# Tuning a minibinder against an HI0074 family protein

The target was a nucleotidyltransferase substrate binding protein of the HI0074 family, from Desulfonatronum. Its binding site combined a leucine-rich helical surface, bordered by histidines and charged side chains, with a neighbouring loop.

Target sequence: MNHLLEESQRHLGELLTAVERCIYFLEGARSRVSWPLTGDELSARNKDLDLFTNLSAVNERYAKLQDTLGTAMRHAALLAGEPTENFLRVLAFFEKNRVLESVKDWQAMRALRNLAAHEYGTNYAITAEHFNAINSSTPVLYRMAAQFSRFCANNLAVTPSTSDFSRDVEGILQAWIER

Starting minibinder, 73 residues: QDKKTIKRFLIAFFREFLRFRDALENGDFTPDGDFGDDDDDDFNPFDVEFYLRLFDILTPEDFDELYELLENE

Modelled complex:
Amino acid sequence: MNHLLEESQRHLGELLTAVERCIYFLEGARSRVSWPLTGDELSARNKDLDLFTNLSAVNERYAKLQDTLGTAMRHAALLAGEPTENFLRVLAFFEKNRVLESVKDWQAMRALRNLAAHEYGTNYAITAEHFNAINSSTPVLYRMAAQFSRFCANNLAVTPSTSDFSRDVEGILQAWIER
Amino acid sequence: QDKKTIKRFLIAFFREFLRFRDALENGDFTPDGDFGDDDDDDFNPFDVEFYLRLFDILTPEDFDELYELLENE
Repeated sequence: MNHLLEESQRHLGELLTAVERCIYFLEGARSRVSWPLTGDELSARNKDLDLFTNLSAVNERYAKLQDTLGTAMRHAALLAGEPTENFLRVLAFFEKNRVLESVKDWQAMRALRNLAAHEYGTNYAITAEHFNAINSSTPVLYRMAAQFSRFCANNLAVTPSTSDFSRDVEGILQAWIER
Repeated sequence: QDKKTIKRFLIAFFREFLRFRDALENGDFTPDGDFGDDDDDDFNPFDVEFYLRLFDILTPEDFDELYELLENE
């Protein structure tokens, strides 16, 4: 049975590395965009490949970061001996432990992730509003990820499986804290 | 971690593993980001790889022990 515990700990370490990778690429794309966007700006720049490549990356990396963090929280809750069959209980546990500032904030970010499907580039006002909302919520998502990483290290003795992105992510998170 | 936490982990883990097995056998993999998640069935691609690896690692004896834990809960 100890091999199951070790395998679950290793898996959580891999998920933490994936979270760090998502933050690195999300911030890379996000930082190359001038915020906030307007519908008029997107319309005028509708053939700007660099802009829309970065926006596509922002959308995809935000969704992946939240999905990966949610999965990692479920596994961390398992390792802590907490119930995980109801994800709201997982969220409540991490709110209690001050990893999530609120379940409501998590659910709002979930809604943003879900609205990404089927948005056509031709409704530039709605597109701008979507990406501005993602950008505005990103610091909250980064803060949750940082608090989750500390929880795993301090309470579960689990750290990222590699350090490939750890220094870069530390710099990103520190810059947001200092604002 | 204490013995009570480890036991709770093993029980909850095995329930998740069985849920994964049932989804795999039925072909019911749905990415689900629904709003207000009260009960979340999603299996992230990293979870799929993890649970598939466990099929290779767990012995029949391991399964017997895990089923016994569930029955005695």

The binder's first helix lay against the target's leucines, its second faced target Glu7, His11 and His75, and its third covered the target's N-terminus. Each variant was built on the current lead, initially this starting design. All structures and outcomes here are computed predictions, unverified by experiment.

## 1. D37A

Binder Asp37, in the long loop after helix 1, only grazed target Arg110. With D37A, the design was predicted to bind about as tightly as the current lead. Ala37 made no lasting contact and the binder shifted, suggesting that the aspartate contributed little. The swap was not kept.

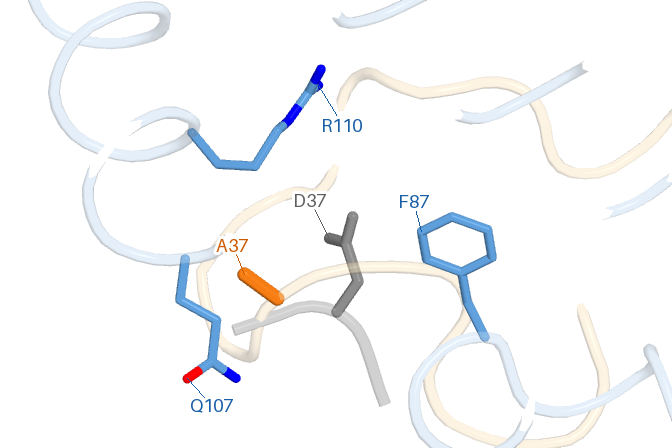
D37A near target Phe87, Gln107 and Arg110, with the old side chain gray, the new one orange and target residues blue. Here and below, any dashes link polar atoms that lie close in one sampled model; some don't hold up in repeat predictions, and the text doesn't count them.

## 2. L58Y

Binder Leu58, between helices 2 and 3, rested against target Leu4. On this prediction, L58Y weakened binding, and it was dropped. Tyr58 merely brushed target Met1, His3 and Leu4, and the binder moved. The larger, more polar ring probably fitted this hydrophobic spot less well.

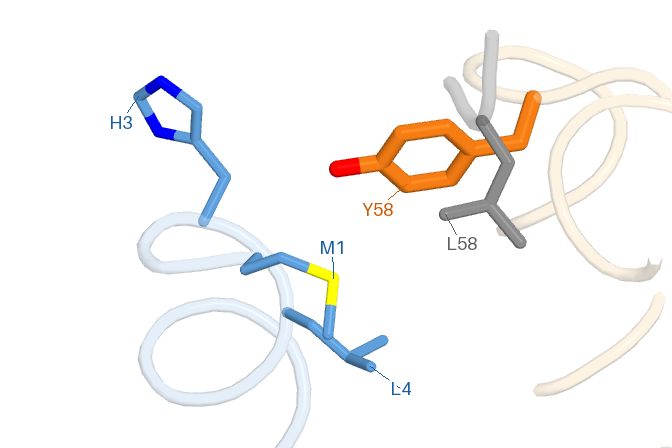
L58Y beside target Met1, His3 and Leu4.

## 3. D37E and D42L

In the binder's long loop, Asp37 skimmed target Arg110 and Asp42 had no regular partner. Under D37E and D42L, the modelled interface became neither stronger nor weaker, so the lead stayed. Glu37 and Leu42 hardly reached target Arg113 and Arg74, respectively, perhaps too little to matter.

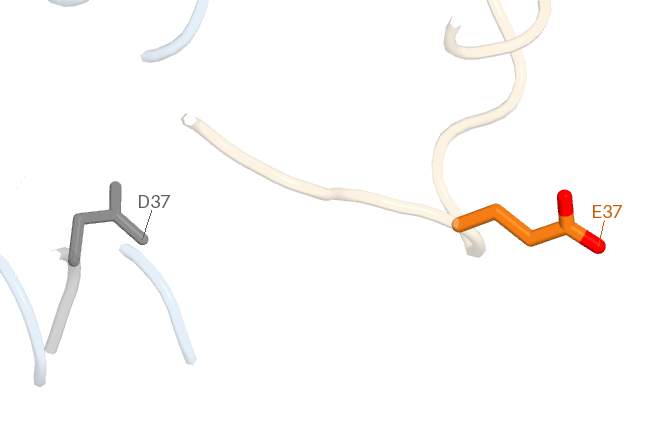
D37E, with the old binder laid onto the new pose and no target residue close enough to draw.

## 4. E16R, F46Y and E65N

Binder Glu16, in helix 1, formed a salt bridge with target Arg74 and touched Leu78. Phe46 in helix 2 met target Leu15 and Ala18, and Glu65 in helix 3 met target Met1. The three swaps gave a binder predicted to hold about as tightly as the lead, and were set aside.

Arg16 faced the like charge of target Arg74, Tyr46 retained target Leu15, and Asn65 nearly lost contact. The salt bridge seemed dispensable, unless new contacts elsewhere compensated.

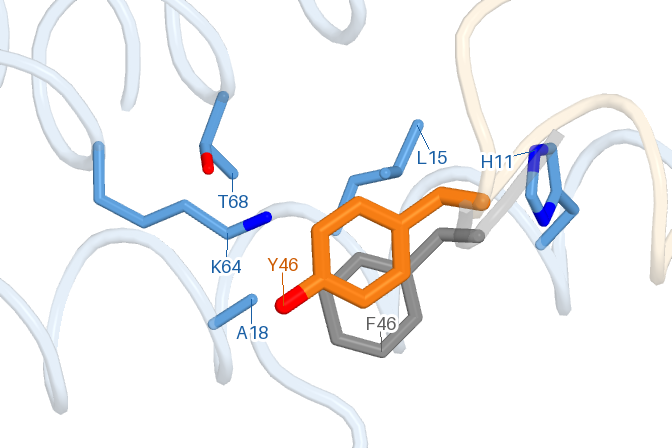
F46Y near target His11, Leu15 and Ala18.

## 5. D42V and F50S

Binder Asp42 lacked a steady partner, whereas Phe50 in helix 2 nestled among target Glu7, Ser8, His11 and His75. The prediction for D42V with F50S was weaker binding, and both were dropped. Val42 grazed target Arg74, Ser50 scarcely reached target His11, and the pose changed. Losing the broad aromatic surface was the likelier cause, though it was not tested alone.

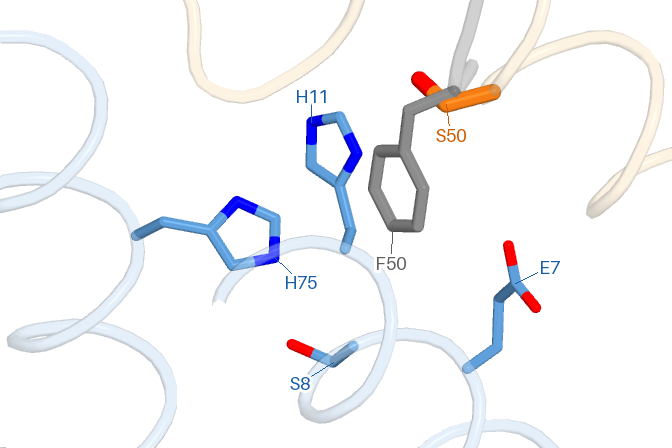
F50S among target Glu7, Ser8, His11 and His75.

## 6. A12I

Binder Ala12, in helix 1, lightly touched target Leu78 and Glu82. Under A12I, computed interface strength stayed about level, and the lead was unchanged. Ile12 packed against target Leu78, but the binder shifted and lost other contacts, possibly cancelling the gain.

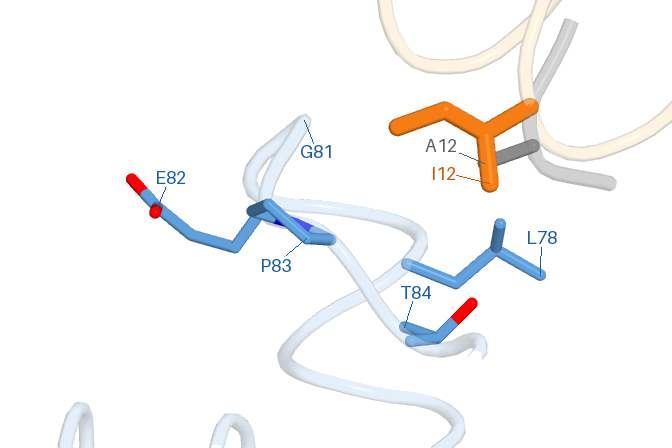
A12I beside target Leu78 and the loop from Gly81 to Thr84.

## 7. E16I, R53N and E65Y

Binder Glu16 and, in helix 2, Arg53 formed salt bridges with target Arg74 and Glu7, respectively, while binder Glu65 touched target Met1. Swapping all three produced a looser predicted binder, which was discarded. Tyr65 kept its contact, but both bridges vanished. Since variant 4 had tolerated losing Glu16, the loss of Arg53 was a plausible but unproven cause.

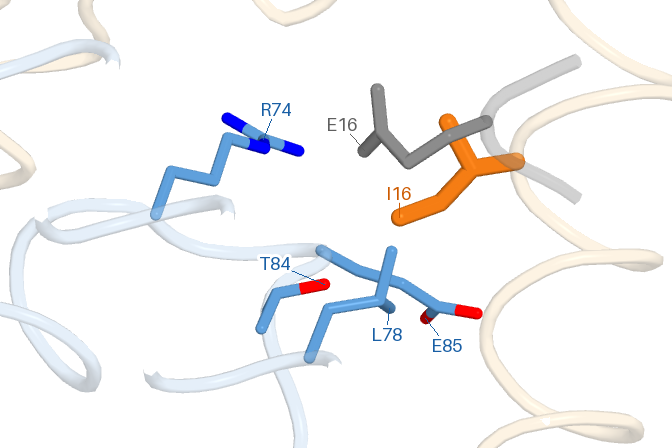
E16I near target Arg74, Leu78, Thr84 and Glu85.

## 8. T5Y, G33D and L66Y

Binder Thr5 in helix 1 touched target Ala80, loop residue Gly33 brushed target Arg113, and Leu66 in helix 3 covered target Met1 and Leu4. On this prediction, the three swaps made little difference to binding, and none was kept. Tyr5 hydrogen-bonded to the backbone of target Leu79, while Asp33 and Tyr66 found no stable partners. Gains and losses may have balanced.

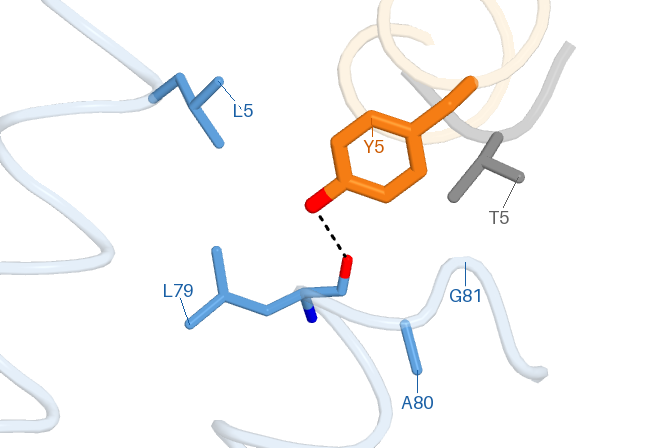
T5Y beside target Leu5, Leu79, Ala80 and Gly81.

## 9. L10F

Binder Leu10, in helix 1, lay against target Met1 and Leu4. Under L10F, the predicted interface became stronger, making this the current lead. Phe10 touched the same residues, so its partners alone did not explain the gain. The larger ring may have covered them better, or helped by shifting the binder, whose Leu54 now also reached target Leu4.

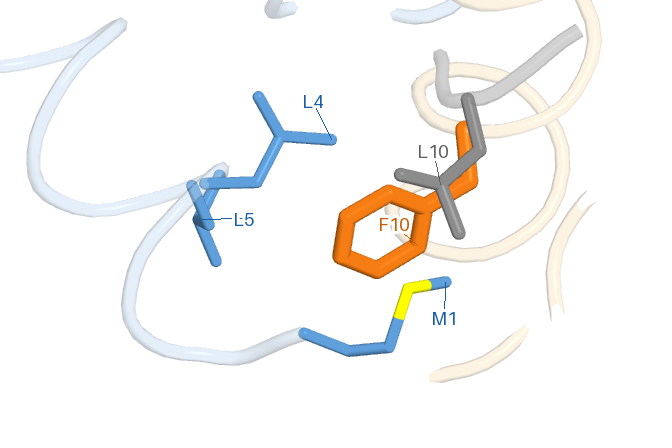
L10F beside target Met1, Leu4 and Leu5.

## 10. F46D and D47W

In the new lead's helix 2, Phe46 had no consistent contact, while Asp47 hydrogen-bonded to target His11 and touched Thr71. Together, F46D and D47W gave a tighter predicted binder, and both were carried forward.

Asp46 took over the polar role, hydrogen-bonding to target His11 and His75, while Trp47 spread across target Arg74, His75, Leu78 and Thr84. Moving the carboxylate one position apparently satisfied the histidines while making room for a large ring, though neither swap was isolated.

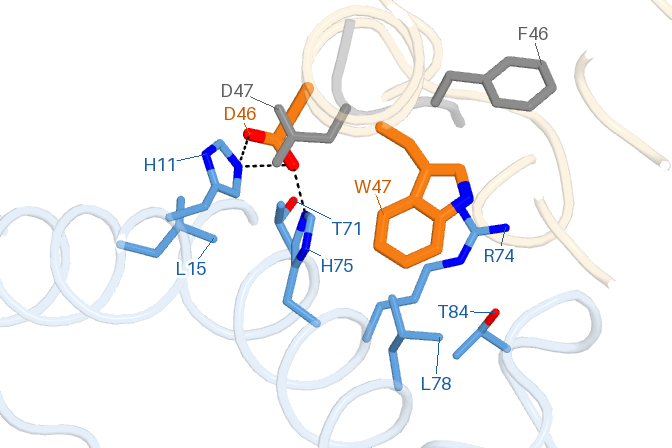
F46D and D47W near target His11, Thr71, Arg74, His75 and Leu78.

## 11. F10Q, D41L and E49F

Binder Phe10 covered target Met1 and Leu4, whereas Asp41 in the loop and Glu49 in helix 2 only skimmed target Arg74 and His11, respectively. The three swaps were predicted to weaken binding and were rejected. Gln10 lost target Leu4, and neither Leu41 nor Phe49 engaged. A polar amide probably suited the hydrophobic patch poorly, although the other swaps may have contributed.

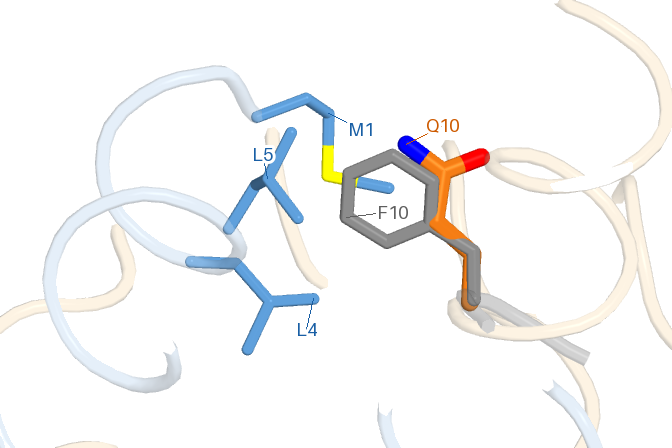
F10Q beside target Met1, Leu4 and Leu5.

## 12. Q1L, F9Q and D41V

The binder's terminal Gln1 touched target Leu156, and its Asp41 grazed target Arg74. Phe9, in helix 1, sat among target Leu4, Leu5, Ser8, Leu78 and Leu79. Under these swaps, the modelled interface became far weaker, and the lead stood.

The binder shifted, with Gln9 out of the leucine cluster and against target Gly81 and Glu82. Leu1 met target Ala80, and Val41 had no lasting partner. Losing a hydrophobic anchor at position 9 was the likeliest explanation.

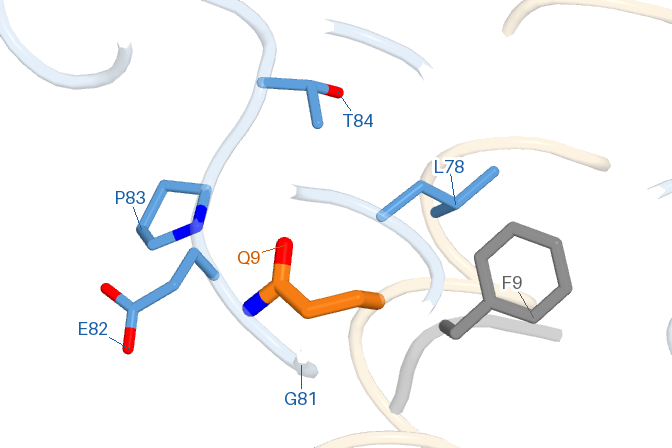
F9Q near target Leu78, Gly81 and Glu82, with the old binder laid onto the new pose.

## 13. A12N, F13M and D42L

In binder helix 1, Ala12 touched target Gly81 and Phe13 now only brushed target Leu4 and Leu78. The backbone of binder Asp42 hydrogen-bonded to target Arg74. The variant with all three swaps was predicted to bind more tightly and became the current lead.

Asn12 hydrogen-bonded to the backbone of target Gly81 and Glu82, Met13 settled against target Leu4 and Leu78, and Leu42 had no persistent contact. An amide suits exposed loop backbone, and flexible methionine can adapt to leucines, so both plausibly helped, but their effects were not separated.

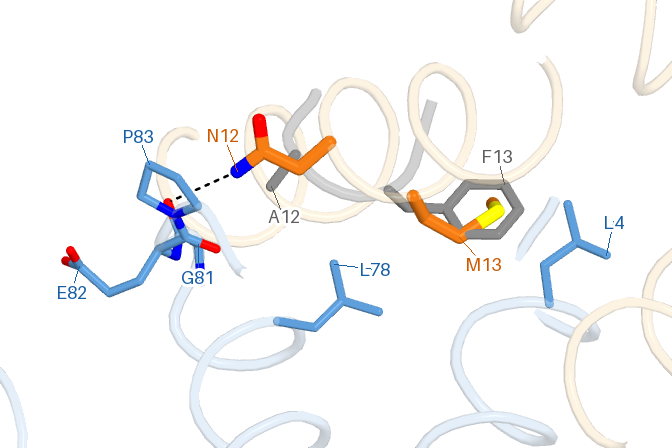
A12N and F13M near target Leu4, Leu78, Gly81 and Glu82.

## 14. D37T and D62V

Binder Asp37 grazed target Arg110, while Asp62 in helix 3 hydrogen-bonded to target His3 and touched Leu4. On this prediction, D37T with D62V made binding weaker, and neither was kept. Thr37 was unengaged, and Val62 could not supply the hydrogen bond. Because position 37 had tolerated other swaps, D62V was the more likely cause.

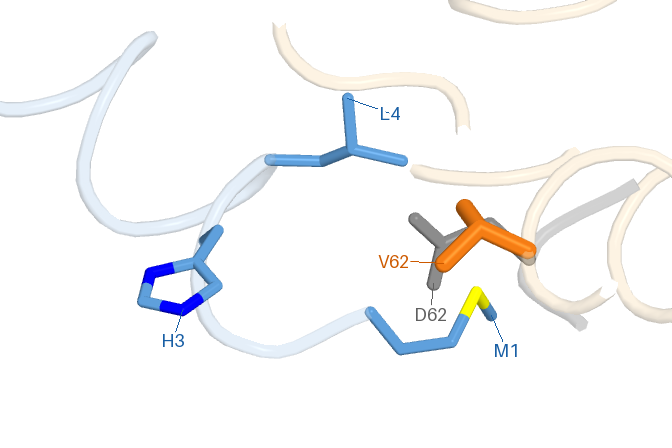
D62V beside target Met1, His3 and Leu4.

## 15. D40I and F50L

Binder loop residue Asp40 touched target Asn86 and hydrogen-bonded to the backbone of target Phe87. Binder Phe50 lay against target Ser8, His11 and His75. Under D40I and F50L, the computed interface became much weaker, and the pair was dropped.

Ile40 contacted target Gly70, Arg74 and Phe87 without the hydrogen bond, while Leu50 kept the histidines but lost target Ser8. Either loss, or both, could have mattered.

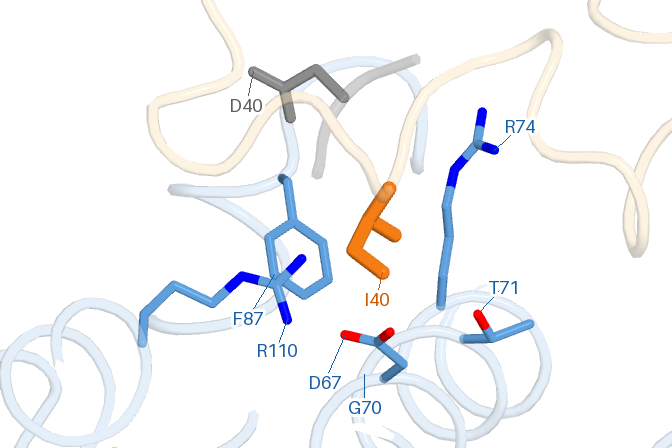
D40I near target Gly70, Arg74 and Phe87, with the old binder laid onto the new pose.

## 16. N44D and W47F

Binder loop residue Asn44 skimmed target Thr71 and Arg74, while binder Trp47 covered target Arg74, His75 and Leu78. With N44D and W47F, the design was expected to bind about as tightly as the lead, which was retained. Asp44 hydrogen-bonded to target Thr71, and Phe47 met target Thr71, Arg74 and His75. A smaller ring may have sufficed, or the new bond compensated.

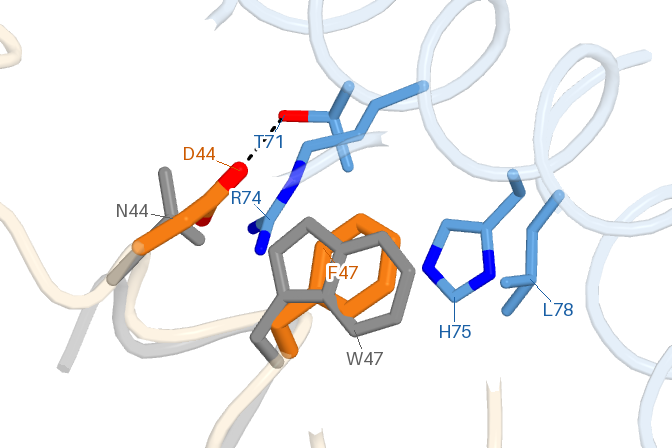
W47F and N44D near target Thr71, Arg74, His75 and Leu78.

## 17. F29I and F43Y

Binder loop residues Phe29 and Phe43 made no sustained contact with the target. F29I with F43Y left predicted binding about the same, and the pair was not adopted. Neither replacement engaged the target, which probably explained the indifference.

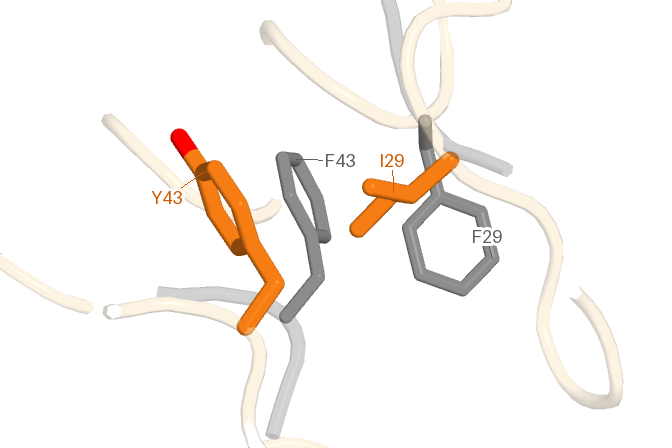
F43Y and F29I, with no target residue close enough to draw.

## What this target wants from a binder

The best design was variant 13, carrying L10F, A12N, F13M, D42L, F46D and D47W. Its predicted binding was far better than the starting design's, and its interface was modelled with confidence.

Final sequence: QDKKTIKRFFINMFREFLRFRDALENGDFTPDGDFGDDDDDLFNPDWVEFYLRLFDILTPEDFDELYELLENE

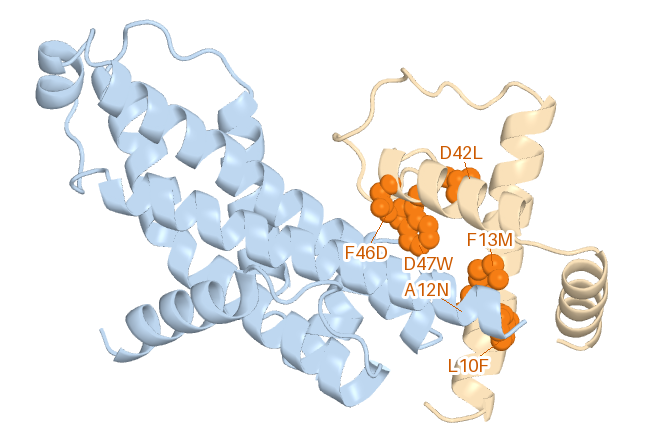
The final complex, with the target pale blue, the binder pale orange and side chains that differ from the start as orange spheres.

The predictions favored a hydrophobic centre: binder Phe9 in the target's leucine cluster, Phe10 over target Met1 and Leu4, and Met13 between target Leu4 and Leu78. On helix 2, they favored aromatic rings at positions 47 and 50, around target His75.

Around that centre, they favored polar side chains with specific partners: binder Asp46 for target His11 and His75, Asn12 and Asp40 for the target's backbone, Arg53 for target Glu7, and Asp62 for target His3. Most of these preferences were inferred from combined swaps.

The predictions argued against polar replacements at binder positions 9 and 10, shrinking Phe50, tyrosine at 58, and trading the hydrogen-bonding aspartates at 40 and 62 for hydrophobic residues. Swaps at loosely engaged loop positions, such as 29, 37 and 43, brought no predicted gain.